# Fitting a minibinder to ribosomal protein uL18

The binder covers a stretch of β-sheet and neighbouring loops on uL18, a protein of the bacterial large ribosomal subunit. Two tyrosines lie on this sheet, with charged residues to one side and a short, serine-containing loop to the other.

Target sequence: MSQIDKASRRQKIKDRSRVKVHGTMAKPRLCVYRSLSQIYAQLIDDDNGKTIMAVSSMSKENKALEGTKSEVCTVVGKQLAEMALAKGITTVVFDRNGFRYHGRLKALAEGAREAGLVF

The starting binder has 81 residues in three helices, and meets the target mainly through the first and third.

Starting sequence: GEEEEGEAFTALIDRMQRRFMEVAEDIEELIEKSDSVRLFRRARRIVERYERFFAERGQHVMVEMAERYKEMLDKAIEKAQ

The two are predicted to dock like this:
Amino acid sequence: MSQIDKASRRQKIKDRSRVKVHGTMAKPRLCVYRSLSQIYAQLIDDDNGKTIMAVSSMSKENKALEGTKSEVCTVVGKQLAEMALAKGITTVVFDRNGFRYHGRLKALAEGAREAGLVF
Amino acid sequence: GEEEEGEAFTALIDRMQRRFMEVAEDIEELIEKSDSVRLFRRARRIVERYERFFAERGQHVMVEMAERYKEMLDKAIEKAQ
């Protein structure tokens, strides 16, 4: 059994019993994942099986970002929102992925809202 | 229908992205707390498998992240030797 499988089992226990969020091209699913130091966010069209766009704190354009982890997450949220608006996407359904709405996840969401994304 | 197939695909991608970010967290802790070249190399092989999975499925931002974790592990290996 691999290290990957052991980590996955612990996460499955934490994720139980959530209402499934569904995204479309018109109203995509905003999905966020994080590690101790990094954050990843994407917009998903579940009807067509497609990741419409994604951003991460580790991308080359973000390598030189200064600030707290939360301040970086706000920038990443703004980046996602700007990309979405450029494609004519203004509304999303937020998928917290079992994480609480605070800390870095909240910072990303607030950055996206500040840049004009509605959810 | 096609909508159900799309959901099955994105559900698979969601699960693998979640698992990869868990692996990423473990790598961050490993690098901070250890100087084991053997463990760094093992972690690197795990990241390579995720990188291939994401590349095959057009998940380019995940591939970029995987590349960055490989770079972090390579630096940790150099420092430990």

All structures and effects on binding described here are computed, not measured. Each mutant carries substitutions in the working design, the best binder up to that point. Residues belong to the binder unless marked as the target's.

## 1. Arg18Ile and Glu29Val

Q: What consequence do Arg18Ile and Glu29Val have for binding?

A: Predicted binding becomes weaker. In helix 1, Arg18 forms a salt bridge with target Asp15, hydrogen-bonds to target Asn97 and leans on target Gln11 and Tyr33. Isoleucine keeps only the tyrosine contact, and Val29 scarcely reaches target Leu36, which Glu29 rests against. Either loss could contribute. The starting binder remains the working design.

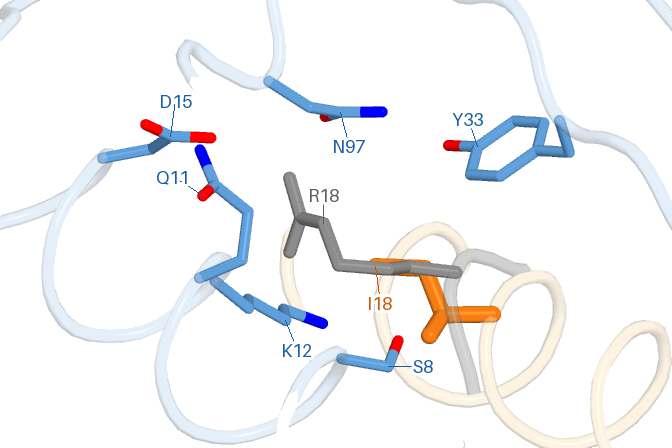
Arg18Ile, with the old side chain in gray, the new one in orange and target residues, including Asp15, Tyr33 and Asn97, in blue. Dashes in these pictures mark polar contacts in a single prediction; the text goes by what most predictions agree on, which may be fewer bonds.

## 2. Glu25Leu and Tyr50Met

Q: Is the Glu25Leu/Tyr50Met mutant a weaker or stronger partner for the target?

A: Much weaker, the prediction suggests, and it is dropped. Glu25 in helix 1 lies against target Ser35 and Leu36, while Tyr50 in helix 2 has no lasting target contact. The mutant cannot be placed reliably on the target, so there are no new contacts to explain the loss.

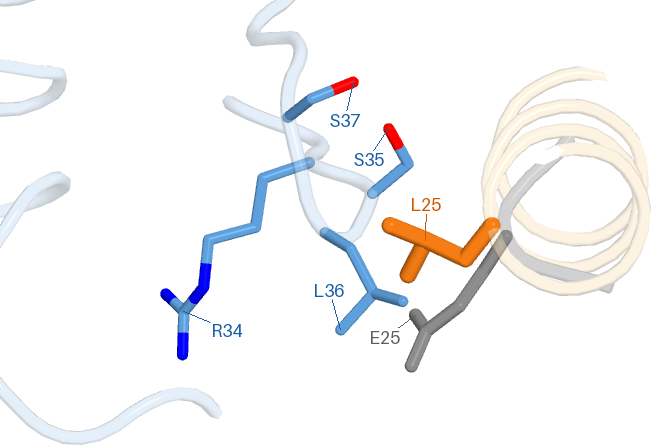
Glu25Leu, overlaid on the earlier design's pose, beside target Ser35, Leu36 and Ser37.

## 3. Gln17Tyr and Tyr50Trp

Q: Is complex formation favoured or disfavoured by Gln17Tyr with Tyr50Trp?

A: Strongly disfavoured in the model, so neither is kept. Like Gln17, Tyr17 in helix 1 touches target Tyr33 and Tyr40 and hydrogen-bonds to target Gln42, but the hydrogen bond to target Tyr40 is lost. Trp50 stays off the interface. These modest changes do not explain so large a drop.

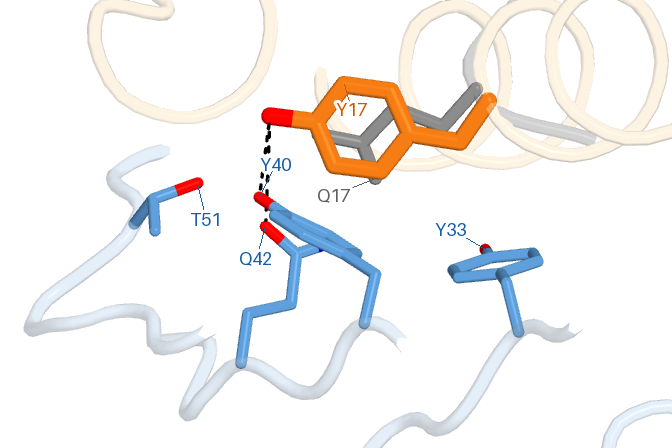
Gln17Tyr with target Tyr33, Tyr40 and Gln42.

## 4. Glu3Pro and Asp14Glu

Q: Is binding preserved in the Glu3Pro/Asp14Glu mutant?

A: Preserved and improved, by prediction. Pro3, in the opening loop, gives up a contact with target Asp47. Glu14 in helix 1 keeps the salt bridge to target Arg29, but loses a backbone hydrogen bond with target Tyr33 and approaches the like-charged target Asp95. The contacts offer no clear reason for the gain. Both substitutions enter the working design.

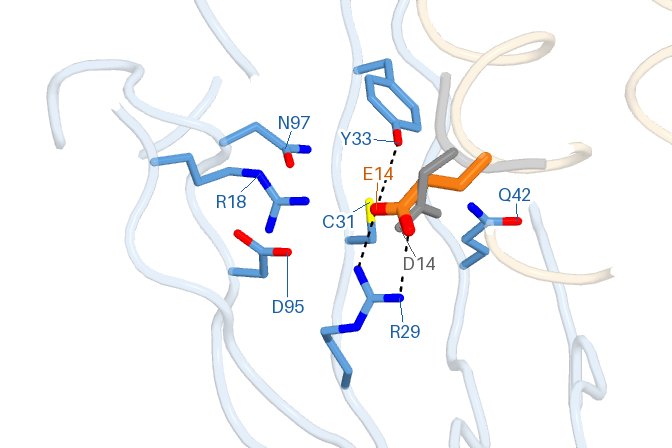
Asp14Glu with target Arg29, Tyr33 and Asp95.

## 5. Gln17Leu, Met21Phe and Glu29Leu

Q: What do Gln17Leu, Met21Phe and Glu29Leu do to binding?

A: Computed binding becomes stronger. Along helix 1, Leu17 trades hydrogen bonds to target Tyr40 and Gln42 for nonpolar contact with target Tyr33 and Tyr40. Phe21 keeps methionine's contacts with target Tyr33, Arg34 and Tyr40 and adds target Ser35. Leu29, like the glutamate before it, touches target Leu36. Better hydrophobic coverage probably helps, though no single substitution can take the credit. All three are carried forward.

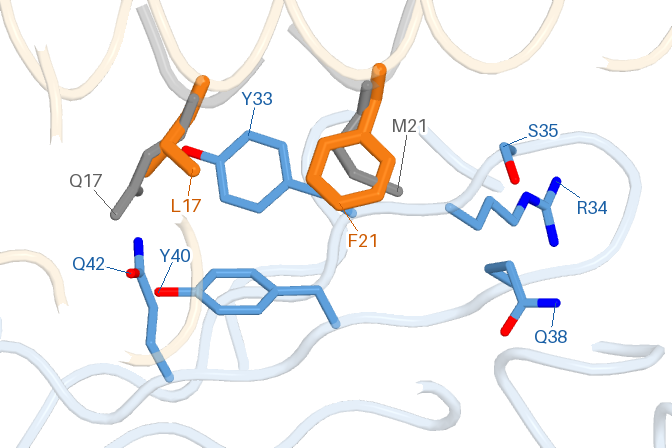
Met21Phe and Gln17Leu with target Tyr33, Arg34, Ser35 and Tyr40.

## 6. Pro3Tyr, Arg18Tyr and Phe21Val

Q: Do Pro3Tyr, Arg18Tyr and Phe21Val make a weaker or stronger partner?

A: A far weaker one, as modelled. Of phenylalanine's partners, the small Val21 retains only target Tyr33, probably leaving the patch underfilled. Position 18 leaves target Tyr33 and Asn97 for target Lys14, and Tyr3 finds target Lys87. The working design stands.

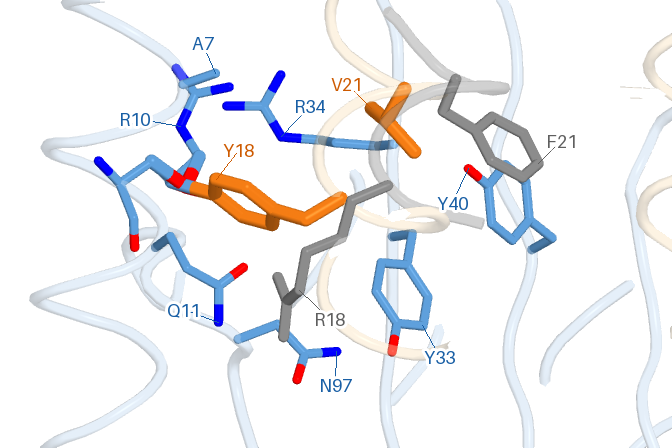
Arg18Tyr and Phe21Val with target Tyr33, Arg34, Tyr40 and Asn97.

## 7. Glu5Tyr, Phe9Asn and Phe21Gln

Q: Do Glu5Tyr, Phe9Asn and Phe21Gln favour or disfavour the complex?

A: They are predicted to disfavour it heavily and are discarded. Early in helix 1, Phe9 lies against target Gln42, Ile44 and Lys50, whereas Asn9 holds no steady contact. Gln21 hydrogen-bonds to the backbone of target Arg34 but loses target Ser35 and Tyr40. Position 5 is off the interface either way, so removing the two rings is the likelier cause.

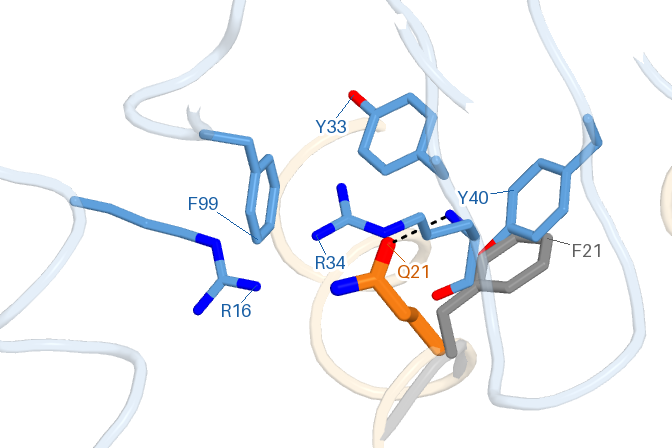
Phe21Gln, with the old binder overlaid on the new pose, near target Tyr33, Arg34 and Tyr40.

## 8. Pro3Leu and Glu28Met

Q: Is binding preserved with Pro3Leu and Glu28Met?

A: No, predicted binding is greatly reduced. Glu28 in helix 1 hydrogen-bonds to target Ser35 and Ser37 and to the backbone of target Leu36 and Ser37. A carboxylate suits this cluster of hydroxyl and amide groups. Methionine loses the whole network, a plausible cause, and the binder shifts. Position 3 remains out of contact. Neither substitution is kept.

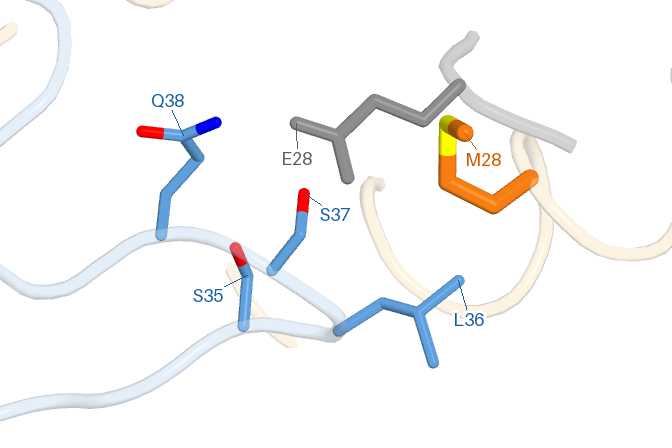
Glu28Met beside target Ser35, Leu36, Ser37 and Gln38.

## 9. Gln59Asn and Glu64Arg

Q: How do Gln59Asn and Glu64Arg affect binding?

A: Modelled binding becomes weaker. Asn59, in a loop, gains a hydrogen bond to target Tyr40. In helix 3, however, Arg64 loses glutamate's hold on target Ser59 and the backbone of target Lys60, and may be repelled by nearby target Lys63. Met65 also parts from target Tyr40 and Ser56. The mutant is set aside.

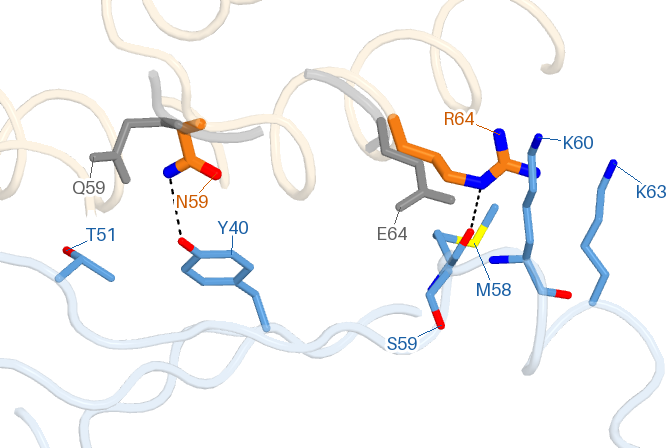
Glu64Arg and Gln59Asn with target Tyr40, Ser59, Lys60 and Lys63.

## 10. Phe9Gln, Phe21Asp and Glu28Ile

Q: Is the Phe9Gln/Phe21Asp/Glu28Ile mutant a weaker or stronger partner?

A: Far weaker, it appears from the computation. All three new side chains merely graze the target, and the binder moves. Losing both rings' packing along with Glu28's hydrogen bonds probably explains the fall, though their shares cannot be separated. The working design is unchanged.

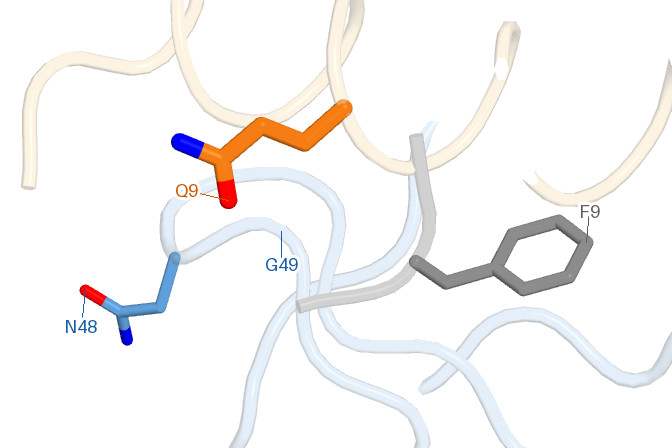
Phe9Gln, with the old binder overlaid on the new pose, near target Asn48 and Gly49.

## 11. Glu22Ile and Glu25Ser

Q: Is complex formation favoured or disfavoured by Glu22Ile with Glu25Ser?

A: Favoured, in the prediction. Where Glu25 rests on target Ser35 and Leu36, Ser25 touches that leucine and hydrogen-bonds to its backbone. A small polar residue may fit better this close to the target's loop. Position 22 has no steady contact before or after, yet it could still contribute. The binder resettles, with Phe9 leaving target Gln42 and Ile44 to lie against target Gly49. Both substitutions join the working design.

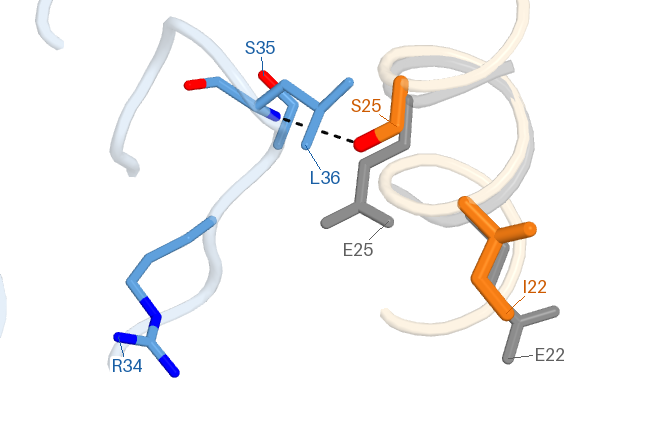
Glu25Ser and Glu22Ile with target Arg34, Ser35 and Leu36.

## 12. Gly6Tyr, Phe21Leu and Ser25Ile

Q: Is binding preserved in the Gly6Tyr/Phe21Leu/Ser25Ile mutant?

A: No, it is expected to fall sharply. Tyr6 in helix 1 gains contact with target Asn48 and Gly49, but Leu21 reaches only target Tyr33, and Ile25 lacks serine's hydrogen bond to target Leu36. Hydrophobicity alone may not replace the shape of a ring or the bonding of a hydroxyl. None is kept.

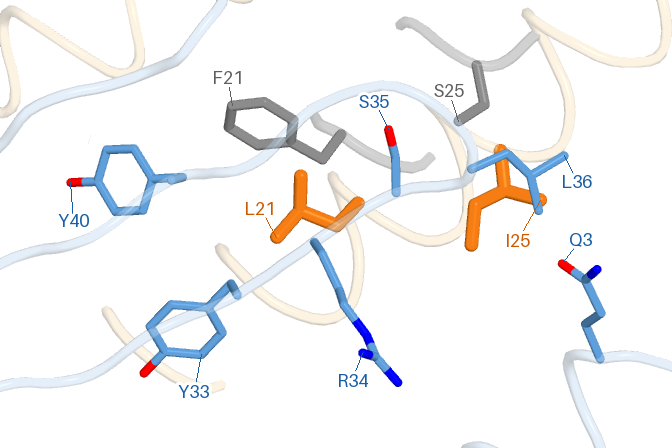
Phe21Leu and Ser25Ile with target Tyr33, Ser35, Leu36 and Tyr40.

## 13. Glu14Arg and Leu17Ala

Q: What consequence do Glu14Arg and Leu17Ala have for binding?

A: Predicted binding becomes much weaker. Arg14 forms a salt bridge with target Asp95, but now faces the former partner, target Arg29, with a like charge. Ala17 no longer reaches target Tyr40, and the binder shifts. Repulsion and lost packing may both count, and the mutant is dropped.

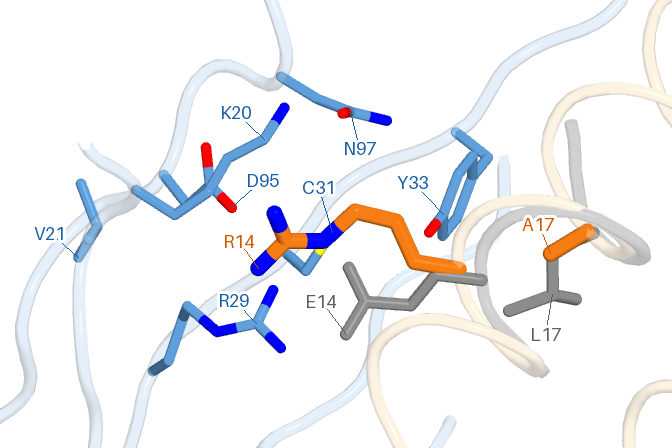
Glu14Arg and Leu17Ala with target Arg29, Tyr33 and Asp95.

## 14. Ala24Gln and Arg68Asp

Q: Do Ala24Gln and Arg68Asp give a weaker or stronger partner?

A: Much weaker, by prediction, so neither is adopted. Ala24 in helix 1 only brushes target Ser35. Arg68 in helix 3 lies along target Met58 and hydrogen-bonds to its backbone, a role the short, acidic aspartate is unlikely to fill. No trustworthy model of this complex emerges, so that reading is tentative.

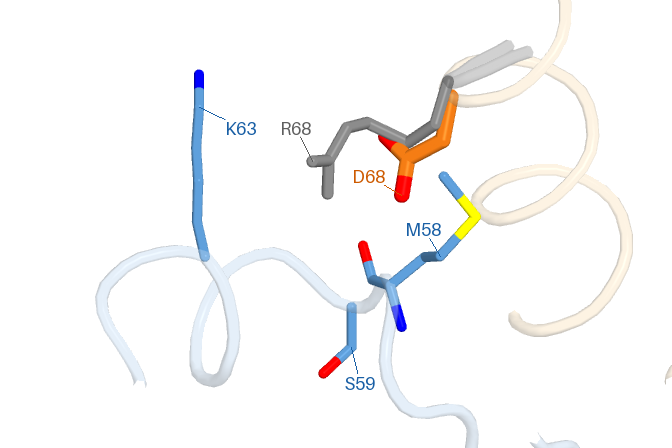
Arg68Asp, overlaid on the earlier design's pose, near target Met58, Ser59 and Lys63.

## 15. Glu14Ser and Met62Pro

Q: Do Glu14Ser and Met62Pro favour or disfavour the complex?

A: Neither; predicted formation is essentially unaffected. Ser14 gives up the salt bridge to target Arg29, but hydrogen-bonds to target Tyr33 and removes a negative charge near target Asp46 and Asp95, so the effects may cancel. Pro62 keeps methionine's contact with target Tyr40, and is perhaps tolerated because it lies near the start of helix 3. The working design keeps Glu14 and Met62.

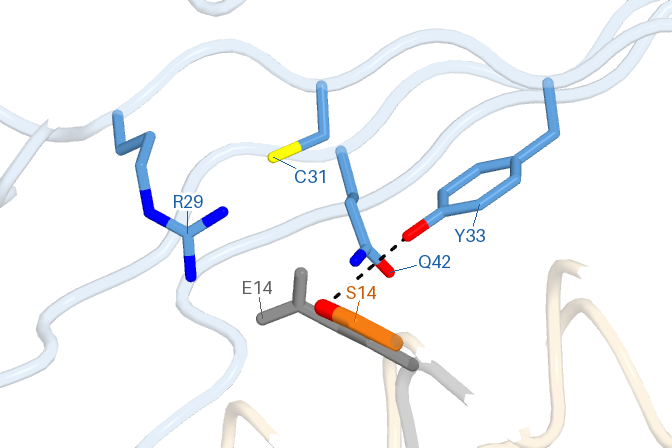
Glu14Ser with target Arg29, Cys31, Tyr33 and Gln42.

## 16. Glu28Tyr and Arg68His

Q: Is binding preserved with Glu28Tyr and Arg68His?

A: No, computed binding drops steeply. Position 28 loses its hydrogen bonds to the target's loop, and position 68 its bond to target Met58. The binder sits differently, with Tyr28 on target Thr51 and Met53, and His68 at target Ile44 and Thr51. This suggests that the original pair helps to position it, and both stay in the working design.

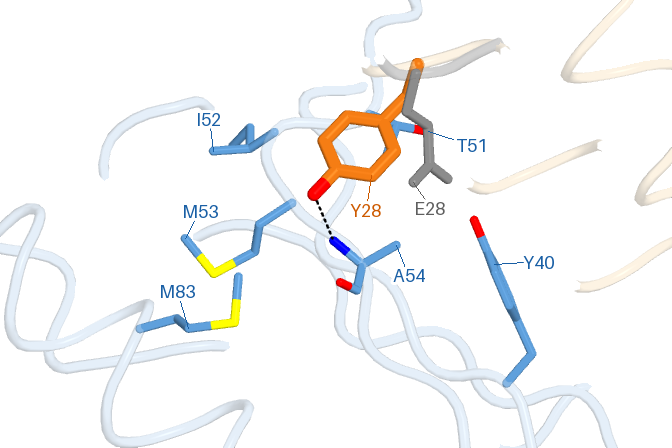
Glu28Tyr, with the old binder overlaid on the new pose, near target Thr51 and Met53.

## 17. Glu2Asp, Leu17Ile and Phe21Asp

Q: What do Glu2Asp, Leu17Ile and Phe21Asp do to binding?

A: Modelled binding becomes far weaker. Position 2 still skims target Asp47, and Ile17 retains target Tyr33 and Tyr40. Asp21 touches target Arg34 and hydrogen-bonds to target Tyr40, but loses target Tyr33 and Ser35. Replacing a ring with a charge on this aromatic patch is the likeliest cause. The mutant is not kept.

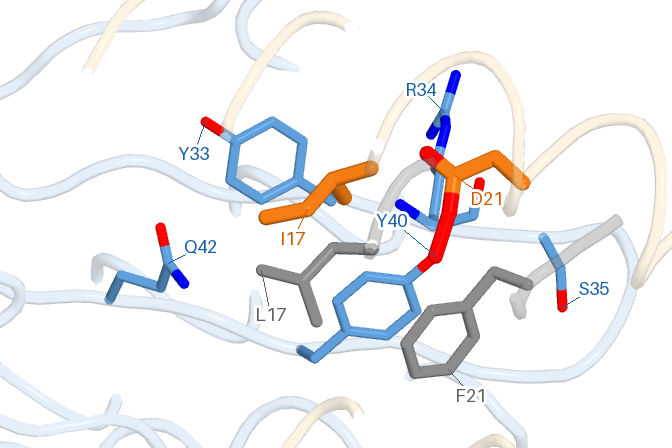
Phe21Asp and Leu17Ile with target Tyr33, Arg34, Ser35 and Tyr40.

## The resulting design

The best design overall is mutant 11, which is predicted to bind far better than the start, with a confidently modelled interface. It carries Glu3Pro, Asp14Glu, Gln17Leu, Met21Phe, Glu22Ile, Glu25Ser and Glu29Leu.

Final sequence: GEPEEGEAFTALIERMLRRFFIVASDIELLIEKSDSVRLFRRARRIVERYERFFAERGQHVMVEMAERYKEMLDKAIEKAQ

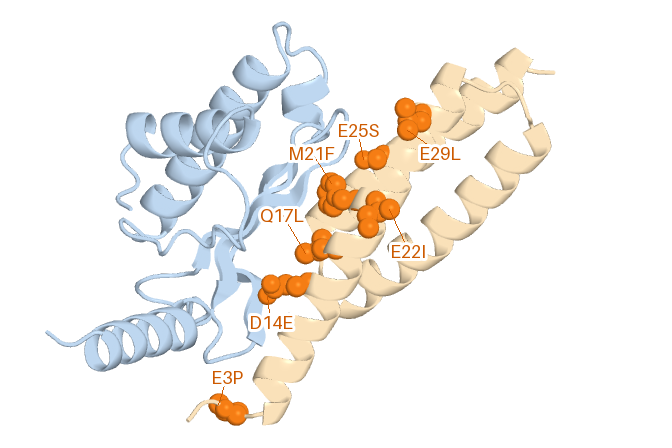
The whole final complex, with the target in pale blue, the binder in pale orange and side chains that differ from the start as orange spheres.

## What uL18 wants from a binder

Every mutant combines substitutions, so preferences at single positions are inferences. Over target Tyr33 and Tyr40, the predictions favour well-fitted hydrophobic side chains: leucine at 17 and phenylalanine at 21. Every mutant that replaces Phe21 fares far worse.

At the target's Ser35–Ser37 loop, they favour hydrogen bonding from glutamate at 28 and a small serine at 25, with Leu29 against target Leu36. In helix 3, they favour keeping Glu64 and Arg68, which bond to the backbone of target Lys60 and Met58 respectively. Position 14 appears more tolerant, accepting glutamate or serine.

The predictions argue against small or polar residues at 21, bulky aliphatic ones at 25, removing the carboxylate at 28, and arginine at 14 or 64, where it faces the target's own positive charges.